Q: Which surface of the target does the binder cover? The target is a CBM6 domain-containing protein from Agaricomycetes.

Target sequence: MGDRWRPSLLGSSTYMWFPLSWSSGKPQIVQADVWNLNLSAGTYTVASGTTYEAESGSISGSATIMSDSSFSGGKAVGYLGNGGSVTINNVQGSGSVQWVSLYFANGDSAWRNTTISVNGGSSVLVDQPNTGGGHVILSVPVKLTLRSGGNTITVASNQNTYAADLDKIVVYTAS

Starting minibinder sequence: GVRVFANLRKLDDDDDDDDEEEARELIIRELIDFLRKNPLPSFVRDFPLRFGGKLFYVRVTVDRS

Predicted starting complex, target first:
């Protein structure tokens, strides 16, 4: 009875509770879409986002450019933490709370986490689940308050271990 | 407004990936139907999806603002 249980979303399909666990295999990852839903109309649109590659930022401390064909643009930033950071400048904001997706690879069975801060402000802690491999990219979204115009985004870690390798961030339009 | 972030992870080692776009369409249609019937606040959920004889692992983040 310690297993986690999830309902199915398959409409008129049988609703079932499954134990939730991460498999040890090497699954293929499908890049997720971001959708704006109109529930009353039963319609949706694909949300627009702007991509900023992690390797285009300024790296500091232990942070290191990692090359692999699986990363967007062929590169990611690793060794974030213990003084290591990457700073992405001129991230365009609309002067509101906006969703930002962090794309990362975490091949460890243990979850990692990363910190993200805006314009030198307080950092937000973001969990980075096991992605299933060091070359397997997932994303997690976070809400950030962005000023109108250019913003400076800093990604690092406040833990004894390094954050997962950062591939890119995507900033979505305000909803 | 309602914004959804979804990640799919195909669990089979099958190289046939023609079903991925159709799986995404199924997820969004089923999610719309679910949310119309279930006025939940913002949430994150993981769930399995069987589509086209393949098993996917899906994580959705639903932001209801």

A: It covers an exposed strand edge and the side chains around it. The binder's first strand pairs with the target's backbone between Q28 and L37. Its helix lies over target W35, L37 and Y44, and its third strand reaches target W99, P141 and K143. All structures and outcomes here are computed, so every statement about binding is a prediction.

Q: The first step changes binder R to L at position 45. What happens?

A: Predicted affinity is essentially unchanged. R45, in the second strand, has no stable contact, whereas leucine rests against target P7. Meanwhile, binder F47, P48 and Y57 lose contacts, which may offset that gain. The starting sequence remains the working design.

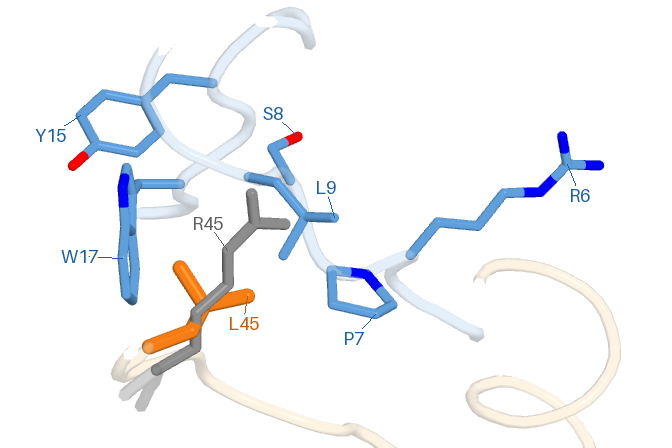
R to L at position 45 near target P7 and L9, with the old side chain gray, the new one orange and target residues blue. These views use one predicted model apiece and draw its polar contacts as dashes; only those that persist from model to model count as bonds in the text.

Q: What about A to M at position 6, D to P at position 13 and I to P at position 28?

A: The modelled interface improves, and this becomes the working design. In the first strand, M6 keeps alanine's backbone hydrogen bond to target D33 and its contact with W35. Loop residue 13 gives up a faint touch on target K26. In the helix, P28 still meets target W35 and Y44 but no longer L37. The pose shifts, and these contacts do not explain the gain or single out one mutation.

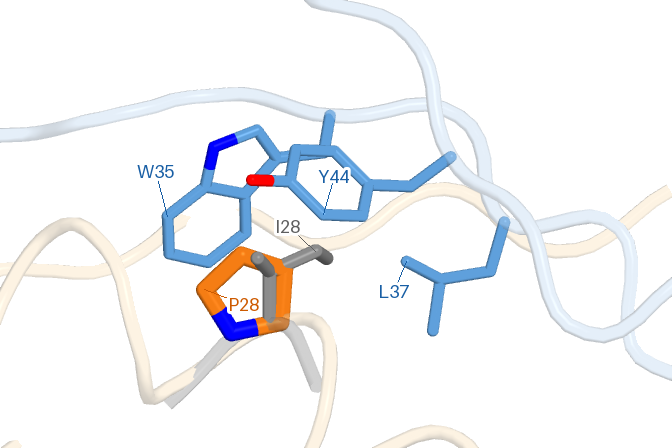
I to P at position 28, beside target W35, L37 and Y44.

Q: Next come F to I at position 5, R to T at position 45 and P to Q at position 48.

A: Together they are expected to reduce affinity sharply and are dropped. Binder F5 lies against target V34, W99, P141 and Y172; isoleucine loses Y172 as the pose moves. Residue 45 has no stable contact either way, and residue 48 only grazes the target. A flat ring may fill the site beside target W99 better, though F5 is not changed alone.

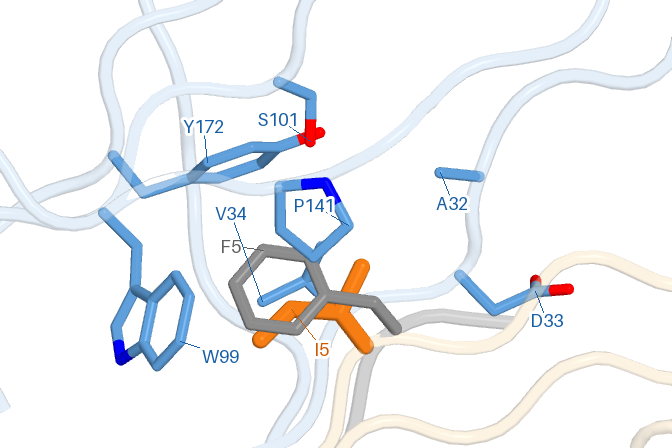
F to I at position 5, among target V34, W99, P141 and Y172.

Q: And V to T at position 44 by itself?

A: It is predicted to be tolerated, with no real gain, so the working design stays. These similarly shaped side chains both lack a lasting target contact at this second-strand position.

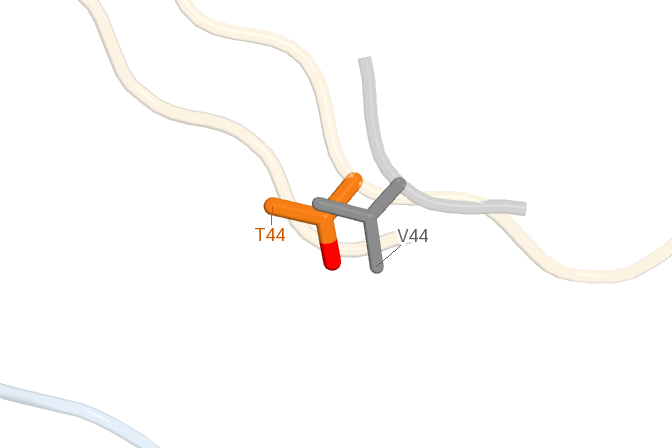
V to T at position 44, with no target residue close enough to draw.

Q: Suppose that mutation joins N to E at position 7, L to I at position 8 and V to I at position 60?

A: Predicted affinity increases, and all four are carried forward. Binder N7 only brushes target S139, whereas E7 hydrogen-bonds to its backbone and side chain and lies against V30, A32 and L138. In the shifted pose, binder T44 meets target Y15, while I8 and I60 gain only faint contacts. Glutamate's longer reach is a plausible contributor, but the credit belongs to the group.

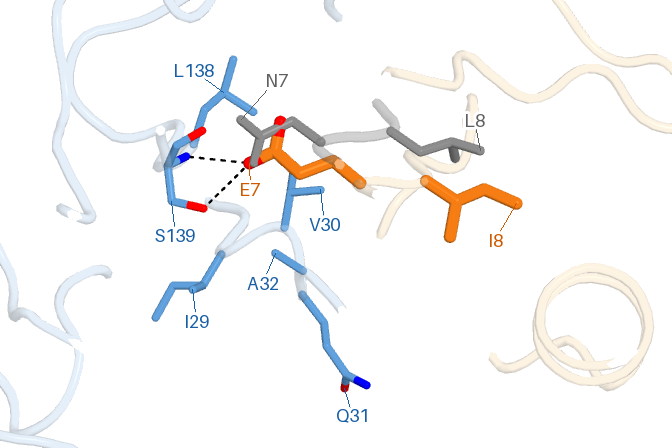
N to E at position 7 and L to I at position 8, near target V30, Q31 and S139.

Q: How does L to E at position 49 fare?

A: The modelled interface deteriorates badly, so leucine stays. Binder L49, in the second strand, barely reaches target R4. Glutamate sits against target W5 and hydrogen-bonds to the backbone of R6, while binder Y57 loses target P19. The added contacts do not account for the result. Partly burying a charge, or losing leucine's hydrophobic packing within the binder, might.

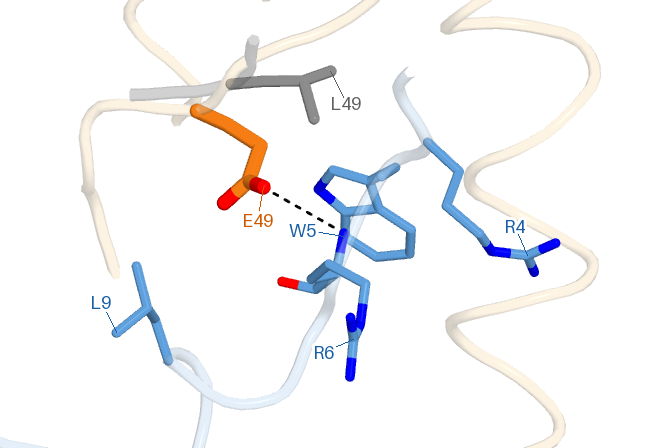
L to E at position 49, near target R4, W5 and R6.

Q: What follows from R to S at position 3, E to I at position 25, R to N at position 45 and D to L at position 46?

A: Predicted affinity decreases steeply, and the set is discarded. Binder R3 touches target V34, W99 and S175 and hydrogen-bonds to N36 and the backbone of T173. Serine keeps only the N36 bond. Binder R45, which by now bonds to the backbone of target L9, L10 and S12, loses those bonds as asparagine. Residues 25 and 46 lose faint contacts, and the pose moves. Shortening the arginines probably matters, though neither is isolated here.

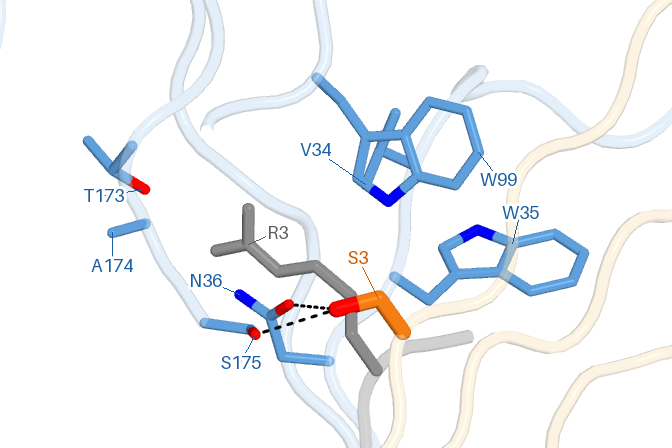
R to S at position 3, near target N36, W99 and T173.

Q: What does E to V at position 20 do?

A: It is expected to enhance affinity and enters the working design. Binder E20, in the helix, has no stable contact at this stage, but valine nestles against target V30 and Q31. Binder I8 also gains a backbone hydrogen bond with target V30. A small nonpolar side chain seems to suit this patch and may help the paired strands settle together.

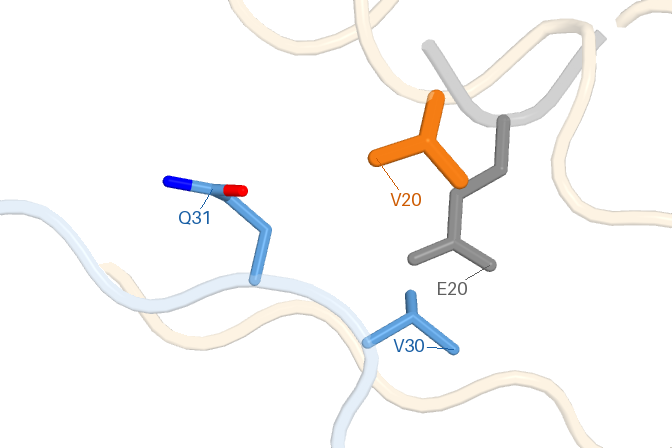
E to V at position 20, beside target V30 and Q31.

Q: Now take F to I at position 51, R to Y at position 59 and D to F at position 63.

A: The combination is predicted to be severely damaging and is not kept. In the third strand, R59 lies against target W17 and L138 and bonds to the backbone of S139; tyrosine holds none of these. Binder F63 touches target W99 and P141 but cannot form aspartate's salt bridge with K143. Residue 51 makes no steady contact in either form. The lost polar links are likely causes.

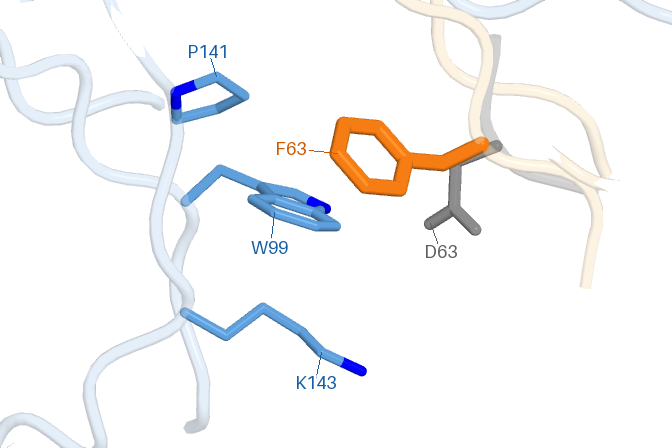
D to F at position 63, near target W99, P141 and K143.

Q: In the same strand, what about T to I at position 61?

A: Predicted affinity holds about level, and threonine is retained. Both branched side chains rest on target P141, suggesting that this contact does not need the hydroxyl.

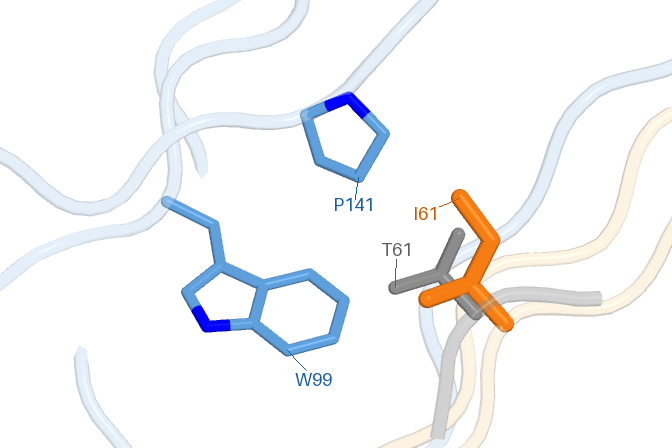
T to I at position 61, near target W99 and P141.

Q: The next step has R to H at position 9, I to D at position 32, R to N at position 50 and F to Y at position 51.

A: The modelled interface deteriorates drastically, and the set is rejected. No reliable pose emerges, so only the old contacts can be described. Binder R9 lies along target Q28, I29 and L138, and I32 sits among L37, L39, G42, T43 and Y44. Residues 50 and 51 make little or no contact. A charge in that largely hydrophobic site at position 32 is a reasonable suspect, but an unproven one.

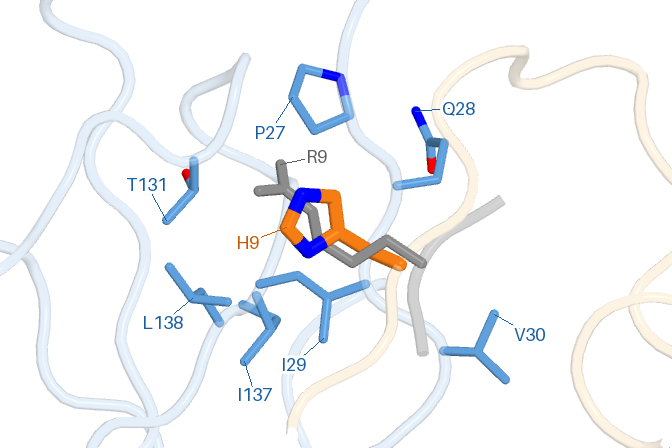
R to H at position 9, near target Q28, I29 and L138.

Q: How about K to L at position 10, L to Q at position 11, L to A at position 49 and D to S at position 63?

A: These are expected to reduce affinity greatly, so none is adopted. Binder K10 pairs with the backbone of target Q28 and touches V30, while leucine only skims that area. Residue 11 still meets target W22. Binder A49 loses the contact leucine now makes with target W5, and S63 replaces the salt bridge to target K143 with a hydrogen bond. Several anchors appear to loosen at once.

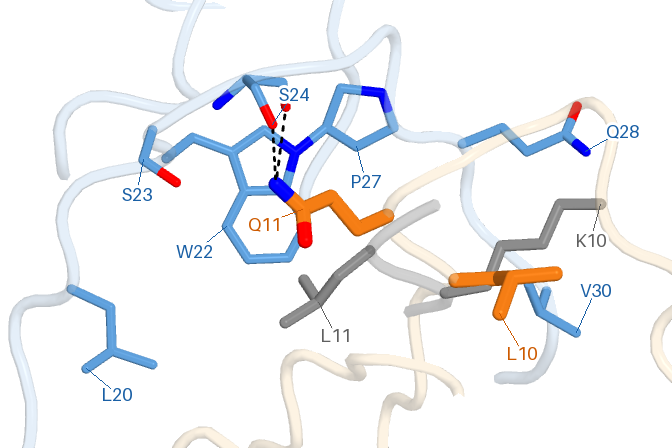
K to L at position 10 and L to Q at position 11, near target W22, Q28 and V30.

Q: And M to Q at position 6, P to D at position 13, V to E at position 20 and L to A at position 26?

A: Predicted affinity decreases by a wide margin, leaving the working design as it is. Binder Q6 keeps the backbone bond to target D33 and adds a hydrogen bond to W35. However, D13 loses proline's contact with target G25, and E20 loses V30 and Q31. The backbone bond between binder I8 and target V30 also disappears, mirroring the earlier single mutation at position 20, which suggests that losing valine contributes. Residue 26 has no stable target contact before or after.

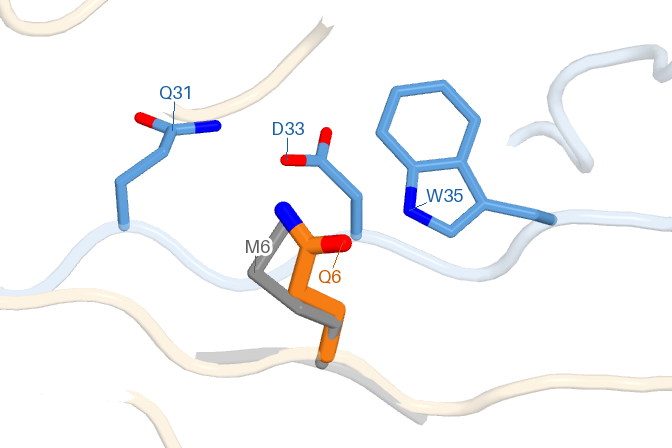
M to Q at position 6, near target Q31, D33 and W35.

Q: What if P goes back to I at position 28?

A: The reversal is predicted to be tolerated without benefit, and proline stays. Isoleucine adds target L37 to the W35 and Y44 contacts, while binder V4 loses target W35. Proline usually strains a helix, yet either residue serves here, so it may not be the source of the earlier gain.

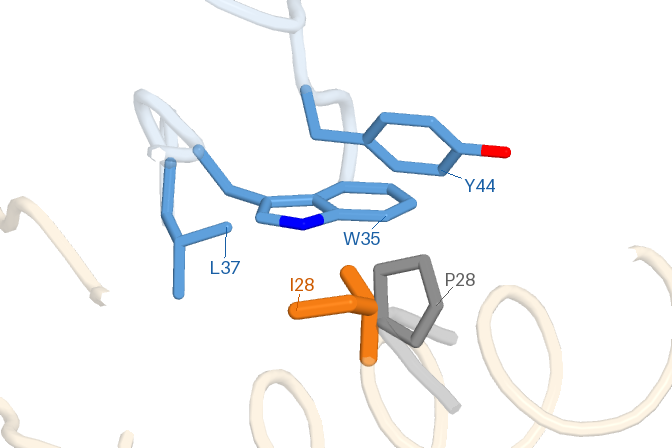
P to I at position 28, beside target W35, L37 and Y44.

Q: Consider R to M at position 3, E to D at position 30 and D to A at position 63.

A: A large loss of affinity is predicted, and they are set aside. Binder M3 touches target W99 and Y172 but lacks arginine's hydrogen bonds to N36 and T173. Binder A63 keeps target W99 and loses the K143 salt bridge. In the helix, D30 stays on target W5 and gains a salt bridge with R4, apparently too little to compensate. Nonpolar contact with target W99 seems a poor substitute for the polar links around it.

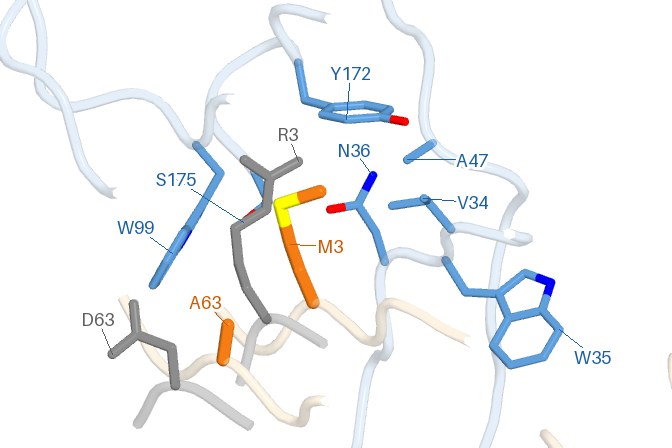
R to M at position 3 and D to A at position 63, near target N36, W99 and Y172.

Q: What comes of E to N at position 7, P to I at position 28 and F to H at position 51?

A: The modelled interface deteriorates markedly, and the mutations are not kept. Binder N7 retains the bond to the backbone of target S139 but loses the one to its side chain, and trades I29 for L138 as the pose shifts. Binder I28 still meets target W35 and Y44 and is neutral alone, which points toward position 7 or 51. Residue 51 has no steady target contact, so any effect there may involve the binder's fold.

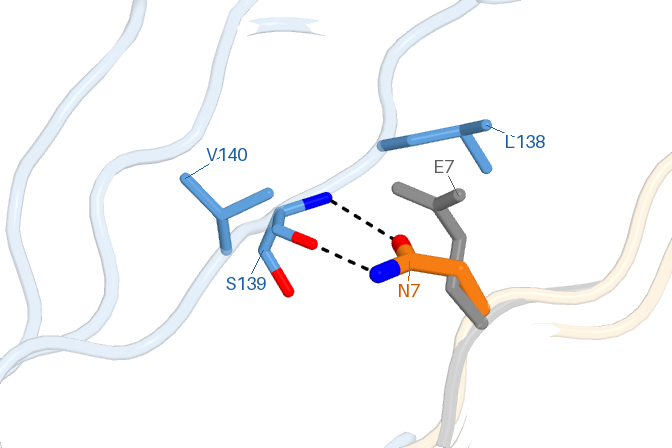
E to N at position 7, with the old binder laid onto the new pose, near target L138, S139 and V140.

Q: Which design is best overall?

A: The working design that gains V20, whose predicted affinity is far above the starting design's and whose interface is modelled with confidence. It carries M6, E7, I8, P13, V20, P28, T44 and I60.

Final sequence: GVRVFMEIRKLDPDDDDDDVEEARELIPRELIDFLRKNPLPSFTRDFPLRFGGKLFYVRITVDRS

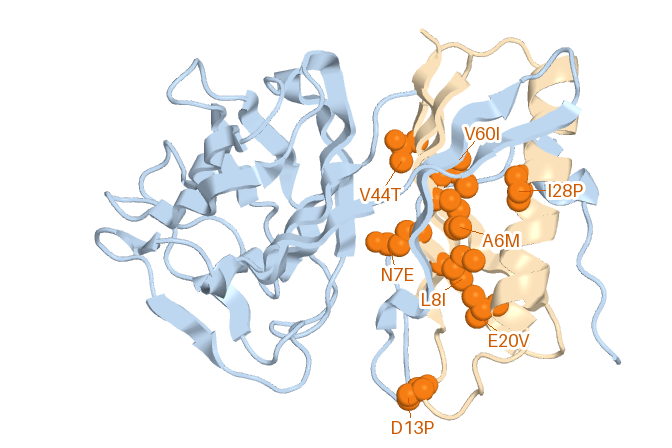
The whole final complex, with the target pale blue, the binder pale orange and side chains that differ from the start as orange spheres.

Q: What does this target want from a binder?

A: The predictions favor a strand that pairs with the target's edge through binder positions 2, 4, 6, 8 and 10. Beside it, they favor a helix with a small nonpolar residue at 20 against target V30 and Q31, and hydrophobic I32 by target L37 and Y44.

They also favor an aromatic ring at binder position 5 near target W99, and charged side chains with specific partners: R3 for target N36 and T173, E7 and R59 for target S139, and D63 for target K143. Like the case for I32, this rests on grouped mutations and is less certain.

Binder positions 28, 44 and 61 tolerate the alternatives tried singly. The predictions argue against glutamate at 20 or 49, and against trading those polar links for short or purely nonpolar side chains.